The binder covered a largely nonpolar patch on a putative Fe-Mo cluster-binding NifX family protein from Rhizomicrobium, made up of one helix and the loops around it. All structures and outcomes described here came from computation, and none from an assay.

Target sequence: MKFAVASEDFQSISGHAGHAARFLVYEAEAGEHPVEIARIDLNEEQTVHNFKGGAHPLDGVQVLIAGSAGGCFVEKMKERGITTVVAPNMAPATAVAAYMLGILAPLTEAGACSCSHEH

Starting minibinder: NRREQRRKERLARQMRGMISRLERKWPDNPLVQRRLRYARKLVDFHLENATADTMAWIAREYRVLVARIDRAAKGGPAGPAFLAQ

The predicted pose of the binder on its target:
């Protein structure tokens, strides 16, 4: 199972998933420690907020972890078959391990903000 | 620092204790044993990679996890699916 973790400094989990440009990519199997296998650097037009459609660099992962995410982001990820998880205040590898254990739950739409914006 | 490391080690001992108790309770349940083996392996991972505050949160979640595993092993309707994860 592959994970993308929003991380502007490649050391800590970053918030604002829709505007995130940098991701750590982990692979994790049941019974094994998470392993960083890649990094993704998006340009401005490739951030999920700005992306206009088509194949995306994030399409290779099953789970995306960020410090925060809005309802619009969660919807966009769901359309790509990507599960969104919020995990502030921990190391990226710790968050991946916590998800694999089942102690870190996916973000549901009930906990996310509206996708509707007037501004 | 040494205080932070000692706190993490205390938390790791607590987590291993919770796991050991449940291993002894369900010795003949291979799904329980598999879930607990993974949880135990990750205690060392967390000890190496988490801050003491994060480790304290993880230890609280291990209490919830152990309770869920115990409930599932008792034969709740979602039990087999949860244990198979």
């Amino acid at each position: 199972m592959k994970f993308a973790v929003a991380s502007e400094d490649f050391q800590s989990i970053s918030g604002h998933a829709g505007h995130a440009a940098r991701f750590l990519v982990y692979e994790a199997e049941a019974g094994e420690h998470p392993v960083e296998i890649a990094r993704i650097d998006l340009n401005e037009e490739q951030t999920v907020h700005n992306f206009k459609g088509g194949a995306h660099p994030l399409d290779g992962v099953q789970v995306l972890i960020a410090g925060s995410a809005g309802g619009c982001f969660v919807e966009k990820m769901k359309e790509r078959g990507i599960t969104t998880v919020v995990a502030p205040n921990m190391a990226p590898a710790t968050a991946v391990a916590a998800y694999m254990l089942g102690i870190l739950a996916p973000l549901t739409e009930a906990g996310a903000c509206s996708c509707s914006h007037e501004h | 620092n040494r205080r932070e490391q000692r706190r993490k080690e205390r938390l790791a001992r607590q987590m291993r204790g919770m796991i050991s108790r449940l291993e002894r309770k369900w010795p003949d349940n291979p799904l329980v044993q598999r879930r607990l083996r993974y949880a135990r392996k990750l205690v060392d991972f967390h000890l190496e990679n988490a801050t003491a505050d994060t480790m304290a949160w993880i230890a609280r979640e291990y209490r919830v996890l152990v309770a869920r595993i115990d409930r599932a092993a008792k034969g709740g309707p979602a039990g087999p699916a949860f244990l198979a994860q």

The target helix presented Ala93, Thr94, Ala97, Ala98, Met100 and Leu101, flanked by Pro88 to Met90, Gly102 to Leu104 and the loop from Glu29 to Pro34. The binder met it with its second and third helices, spanning Arg35 to Leu65. Each mutant was compared with the reference, the best design up to that point.

The first substitution was Ala50Val, in the loop between those binder helices, where alanine grazed target Thr94. With it, the binder was predicted to bind more strongly. Valine packed against target Met90, probably because its extra methyl groups bridged a gap. Binder His46 gained a hydrogen bond to target His33, although Phe45 lost some packing. This mutant became the reference.

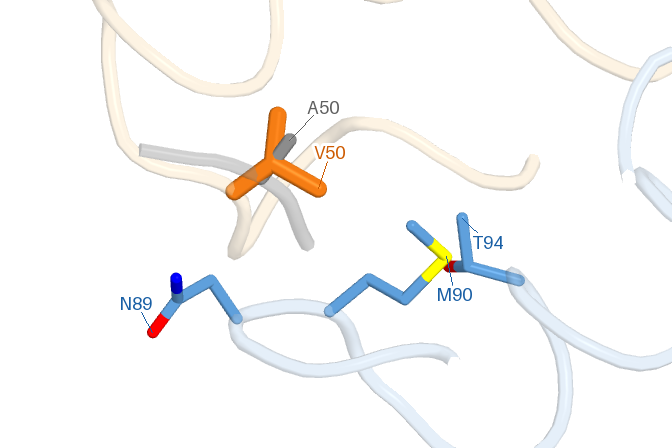
Ala50Val near target Asn89, Met90 and Thr94, with the old side chain gray, the new one orange and target residues blue. These views use one predicted model apiece and draw its polar contacts as dashes; the text follows the consensus of the predictions, so the two can differ.

Glu61Asp shortened a third-helix side chain that lay against target Ile103. Predicted binding worsened sharply, and no reliable pose emerged. Since the charge was unchanged, the extra methylene of glutamate may have been needed to reach the isoleucine.

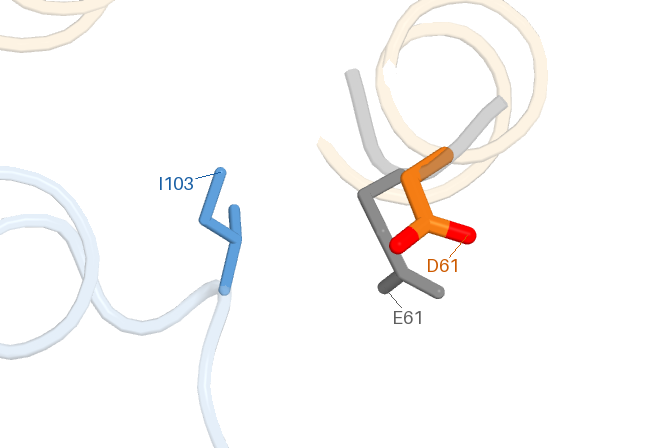
Glu61Asp beside target Ile103.

Arg35Trp and Leu42Ile came together in the second helix. The arginine had hydrogen-bonded to the backbone of target Leu101, and the leucine had packed on Ala97, Ala98 and Leu101. The pair greatly reduced predicted binding and left the pose uncertain. Either the loss of arginine's long polar reach or isoleucine's branching close to the helix could have been responsible.

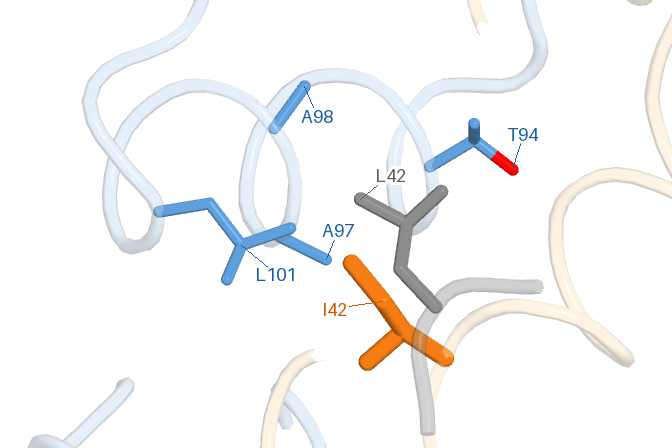
Leu42Ile beside target Thr94, Ala97, Ala98 and Leu101.

Leu47Ala and Tyr62Ile replaced a leucine that brushed target Thr94 and a tyrosine that rested on Leu101 and Ile103. The prediction was a severe impairment. Ala47 made no lasting contact, and Ile62 only skimmed Leu101. Losing the ring's broad nonpolar surface was a plausible cause, though neither substitution was tried alone.

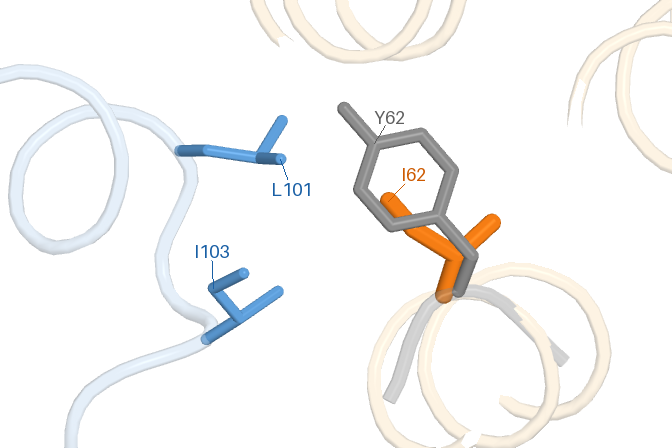
Tyr62Ile beside target Leu101 and Ile103.

Leu42Tyr altered the residue lying over target Ala97, Ala98 and Leu101. Against the reference, this mutant was the stronger predicted binder. Tyrosine kept those contacts, reached Ile103 and hydrogen-bonded to the Thr94 backbone, while binder Tyr38 gave up its hold on Glu32, Met100 and Leu101. The small target alanines probably left room for a ring with a polar tip. The reference now carried Val50 and Tyr42.

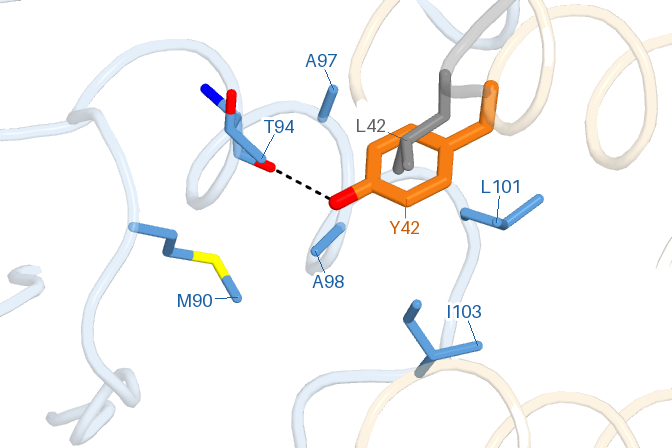
Leu42Tyr among target Thr94, Ala97, Ala98, Leu101 and Ile103.

Lys41Arg changed a binder residue in marginal contact with target Gly31. The mutant was expected to bind far less strongly. Arginine packed on Gly31, but binder Tyr42 moved toward Gly31 and Glu32, losing its Thr94 hydrogen bond and its packing on Ala98 and Ile103. The bulkier guanidinium group may have disturbed the fit along that loop.

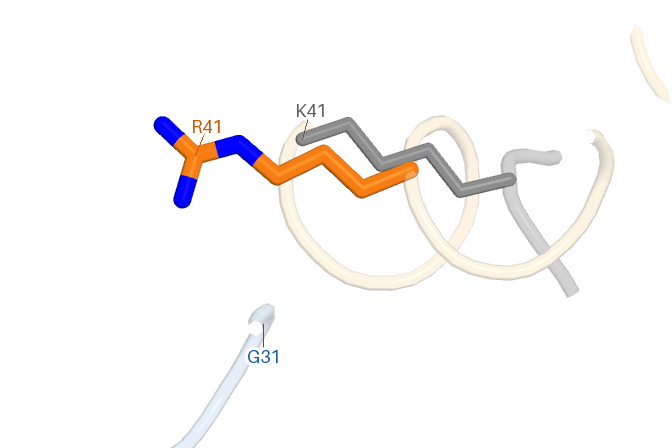
Lys41Arg beside target Gly31.

Lys41Arg was then paired with Leu65Arg, at a leucine that packed on target Leu101 and Ile103. Modelled binding fell steeply, with no dependable pose. A charge would be expected to suit those nonpolar neighbours poorly, but Lys41Arg had been harmful by itself, so the share of Leu65Arg was unclear.

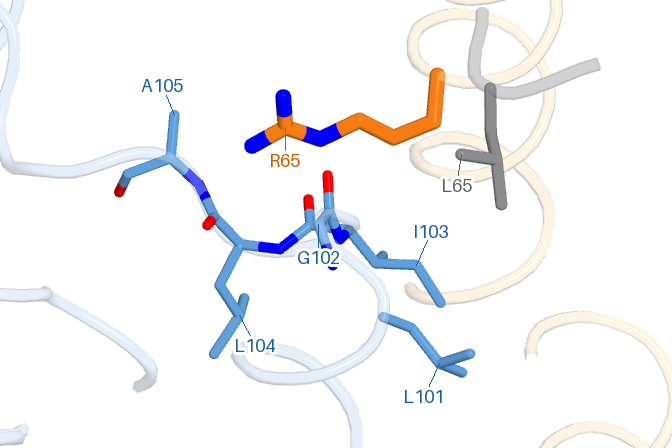
Leu65Arg beside the target stretch from Leu101 to Ala105.

Tyr38Asn removed a binder ring that lay on target Ala30 and Gly31. It cut predicted binding heavily. Asparagine touched the same two residues, but the pose shifted and Tyr42 again left Thr94, Ala98 and Ile103 for the loop. In this setting, the ring may have helped to seat the binder.

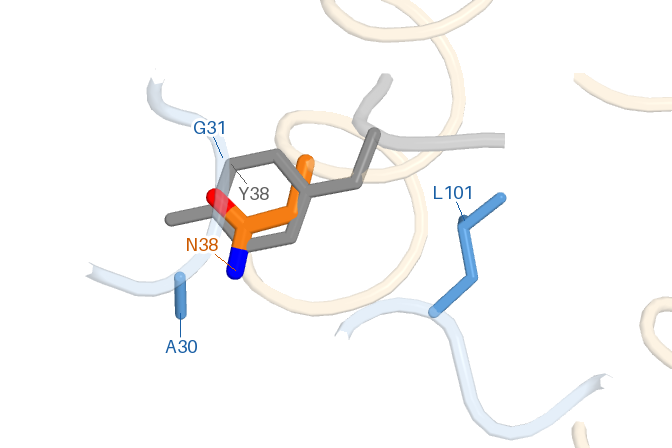
Tyr38Asn near target Ala30, Gly31 and Leu101.

Glu48Arg reversed the charge of a second-helix residue that had no regular contact with the target. A large impairment was predicted. Arginine only grazed target His33, and Tyr42 lost the same three contacts. So small a new contact did not explain the size of the effect.

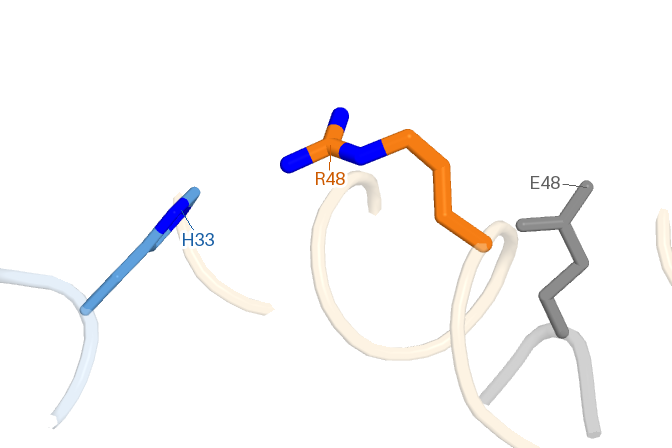
Glu48Arg near target His33.

Tyr38Asp put a carboxylate in place of the ring over target Ala30 and Gly31. This mutant was modelled as much the weaker binder. Aspartate kept only Gly31, the pose shifted, and Tyr42 moved to the loop. The resemblance to Tyr38Asn suggested that losing the ring mattered more than gaining the charge.

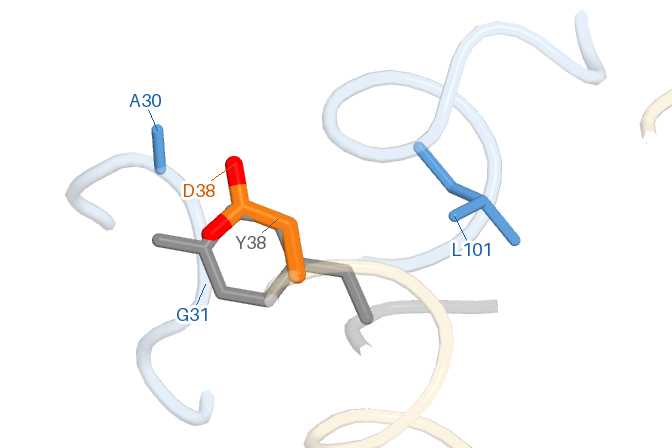
Tyr38Asp near target Ala30, Gly31 and Leu101.

Ile58Val and Glu61Asp trimmed two third-helix residues, which packed on target Met90 and Ile103 respectively. So edited, the binder was predicted to bind far more weakly, and it could not be placed with confidence. Glu61Asp had done as much alone, so little could be learned about the valine.

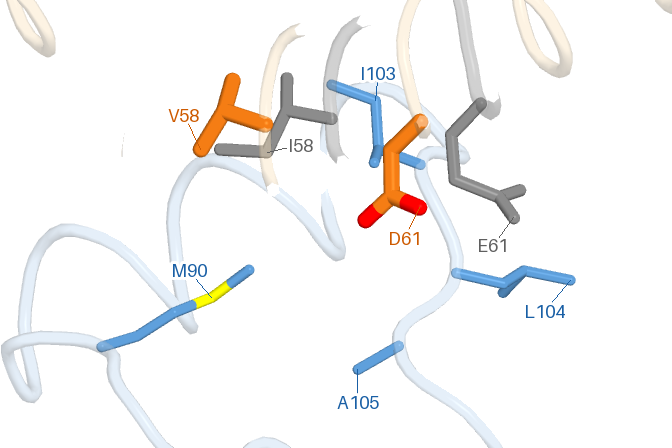
Ile58Val and Glu61Asp near target Met90, Ile103 and Leu104.

Arg35Met and Thr54Tyr replaced two residues that hydrogen-bonded to the target backbone, the arginine at Leu101 and the threonine at Asn89. The threonine also touched Met90. Computed binding worsened greatly, without a trustworthy pose. Methionine's side chain could not donate such a bond, and tyrosine may have been too large, but the two effects were not separated.

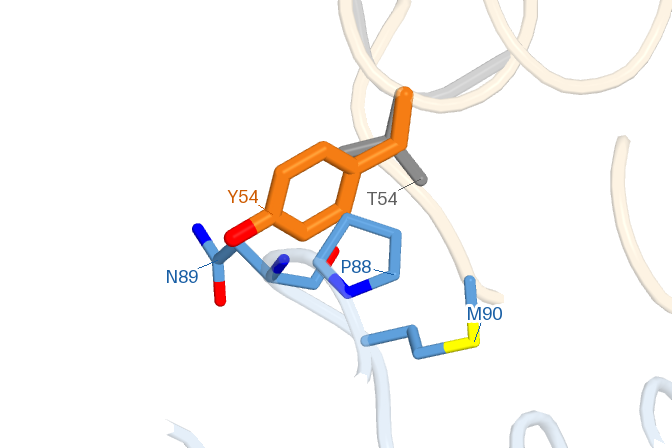
Thr54Tyr beside target Pro88, Asn89 and Met90.

Val50His changed the binder loop residue, by now in only light contact with target Met90 and Thr94. It lowered predicted binding substantially. Histidine packed on Thr94 and hydrogen-bonded to it, while Tyr42 lost its own bond there and moved to the Gly31 loop. The imidazole was perhaps too bulky for the site.

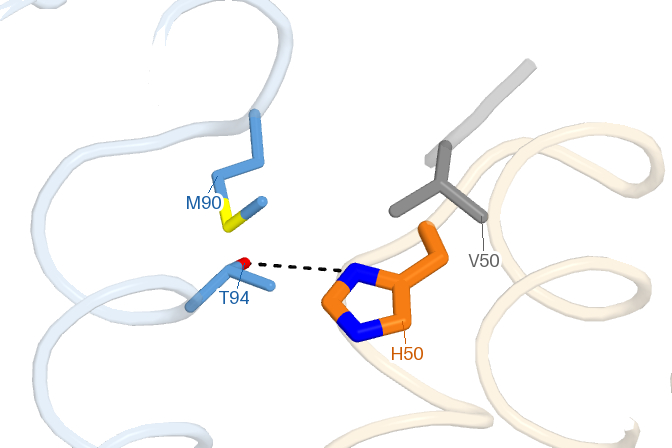
Val50His near target Met90 and Thr94.

Leu65Met exchanged the branched side chain on target Leu101 and Ile103 for a flexible, unbranched one. The likely effect, as computed, was a major impairment. Methionine retained only Ile103, the pose shifted, and Tyr42 again moved to the loop. Leucine's shape seemed to matter as well as its hydrophobicity.

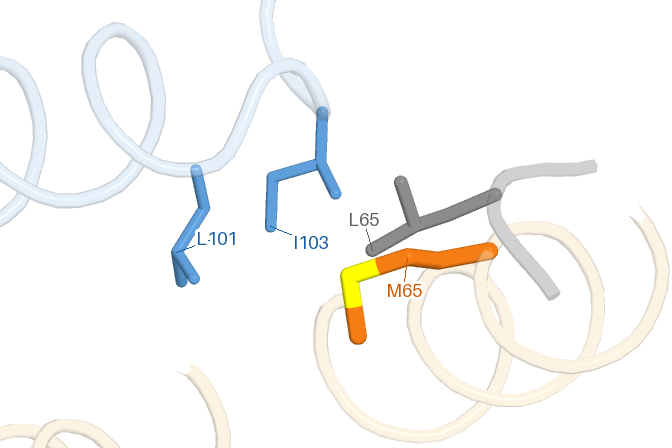
Leu65Met beside target Leu101 and Ile103.

Tyr38Asn and Ala39Asn changed the ring on target Ala30 and Gly31 and the adjacent alanine, which just reached Leu101. The double mutant was the stronger binder in the prediction. Asn38 kept both loop contacts and Asn39 packed on Leu101. In a shifted pose, Tyr42 hydrogen-bonded to the target backbone at Glu29, Gly31 and Glu32, and the Lys41 backbone bonded to His33. The bonds from Arg35 to Leu101 and from Tyr42 to Thr94 were lost.

Because Tyr38Asn alone had fared badly on the same reference, Asn39 made the difference here, perhaps by supporting the new seating, though it was never tried singly. Leaving Thr94 was evidently not harmful in itself for Tyr42. Both asparagines joined the reference.

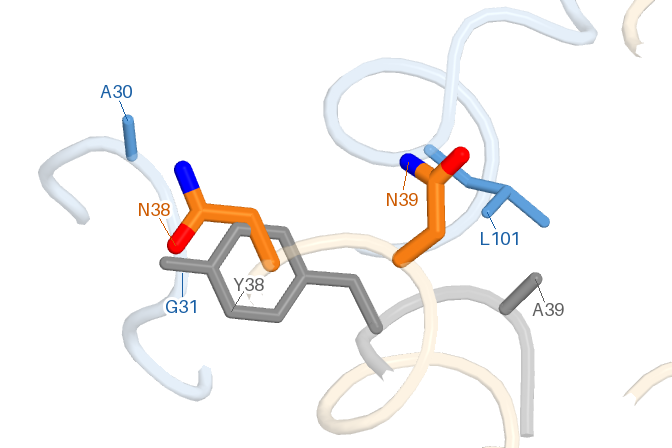
Tyr38Asn and Ala39Asn near target Ala30, Gly31 and Leu101.

Val50Thr put a hydroxyl on the residue that now packed against target Thr94. The mutant was expected to bind about as strongly. Threonine, similar in shape to valine, kept the packing and added a hydrogen bond to Thr94. Binder His46 lost its bonds to the Thr94 and Ala98 backbone, which may have cancelled any gain. Valine was retained.

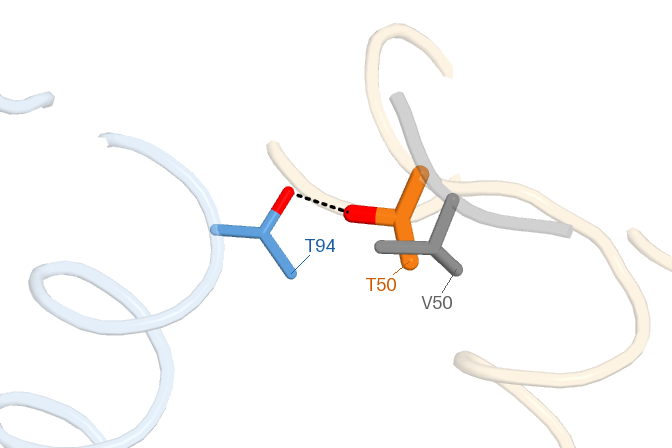
Val50Thr beside target Thr94.

Val50Tyr placed an aromatic ring at the same contact with target Thr94. Predicted binding dropped sharply, and the pose was unresolved. Together with the histidine result, this suggested room for a small branched residue but not for a ring.

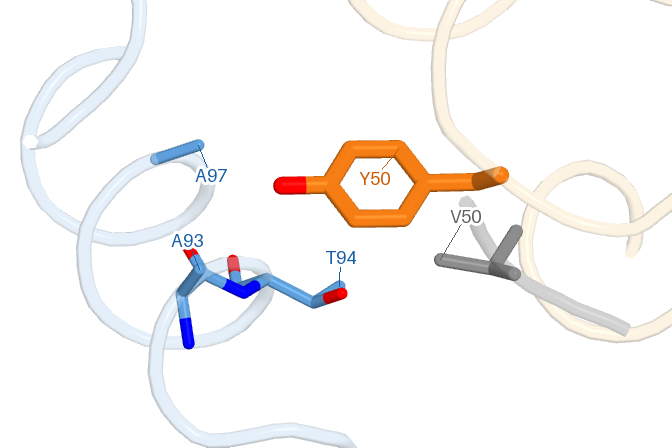
Val50Tyr near target Ala93, Thr94 and Ala97.

Phe45Asn and Thr54Ala replaced a ring that spanned target His33, Pro34, Ala93, Thr94 and Ala97, and a threonine on Met90. They reduced modelled binding by a wide margin. Asn45 made only a hydrogen bond to the Gly31 backbone, and Ala54 had no persistent contact. The loss of the ring's broad packing was the likelier cause, but it was not isolated.

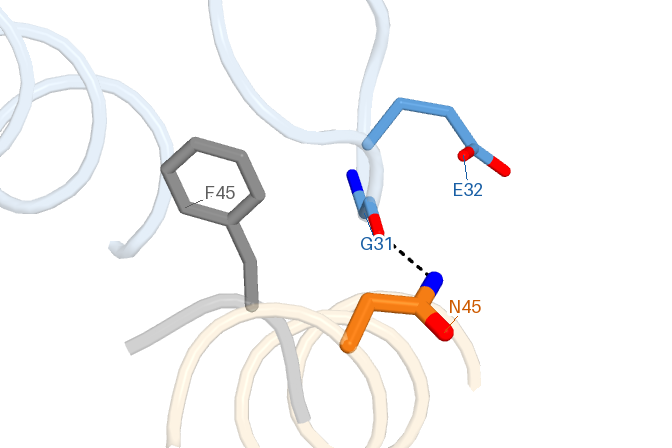
Phe45Asn near target Gly31 and Glu32.

Tyr42Phe and Thr54Val each removed a hydroxyl. The tyrosine had bonded to the target's Glu29, Gly31 and Glu32 backbone while packing on Ala97, Met100 and Leu101, and the threonine had touched Met90. The forecast was a severe impairment. Phe42 lay along the target helix and Ile103 without any hydrogen bond, and Val54 touched Asn89. Tyrosine's hydroxyl had probably anchored the binder to the loop, although Thr54Val may have contributed to the loss.

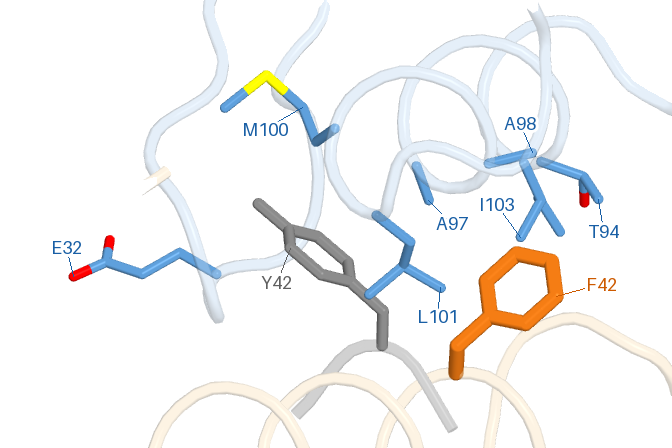
Tyr42Phe among target Glu32, Thr94, Ala97, Ala98, Leu101 and Ile103.

The best design overall carried Tyr38Asn, Ala39Asn, Leu42Tyr and Ala50Val. It was predicted to bind far better than the starting design, with a confidently modelled interface.

Final sequence: NRREQRRKERLARQMRGMISRLERKWPDNPLVQRRLRNNRKYVDFHLENVTADTMAWIAREYRVLVARIDRAAKGGPAGPAFLAQ

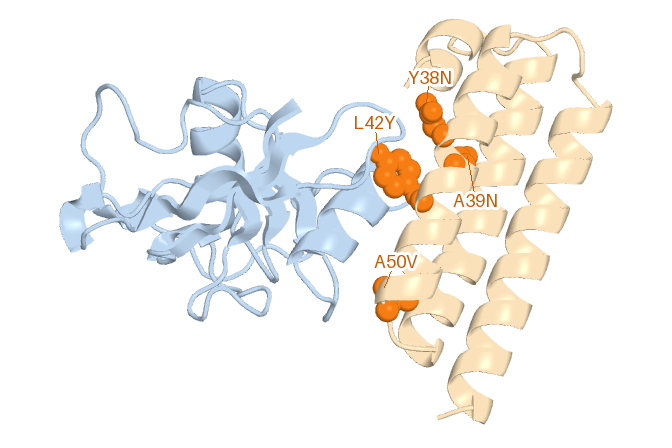
The final complex, with the target pale blue, the binder pale orange and the side chains that differ from the start as orange spheres.

The predictions favored a binder that covered the target's nonpolar helix face while hydrogen-bonding to exposed backbone. Binder Tyr42 did both, with Phe45 and His46 packing on the helix beside it. Asparagine at 38 was favored only in company with Asn39, and position 50 suited valine or threonine. In the third helix, Thr54 and Trp57 covered target Met90, while Trp57, Ile58, Glu61, Tyr62 and Leu65 lined the stretch from Leu101 to Leu104.

Single substitutions argued against rings at 50, arginine at 41 or 48, aspartate at 38 or 61, and methionine at 65. Paired ones cautioned, less firmly, against removing the hydroxyl at 42, giving up the rings at 45 and 62, or replacing Thr54. Even conservative changes could bring large predicted losses, so the favored side chains were those whose length and shape fitted the pose as a whole.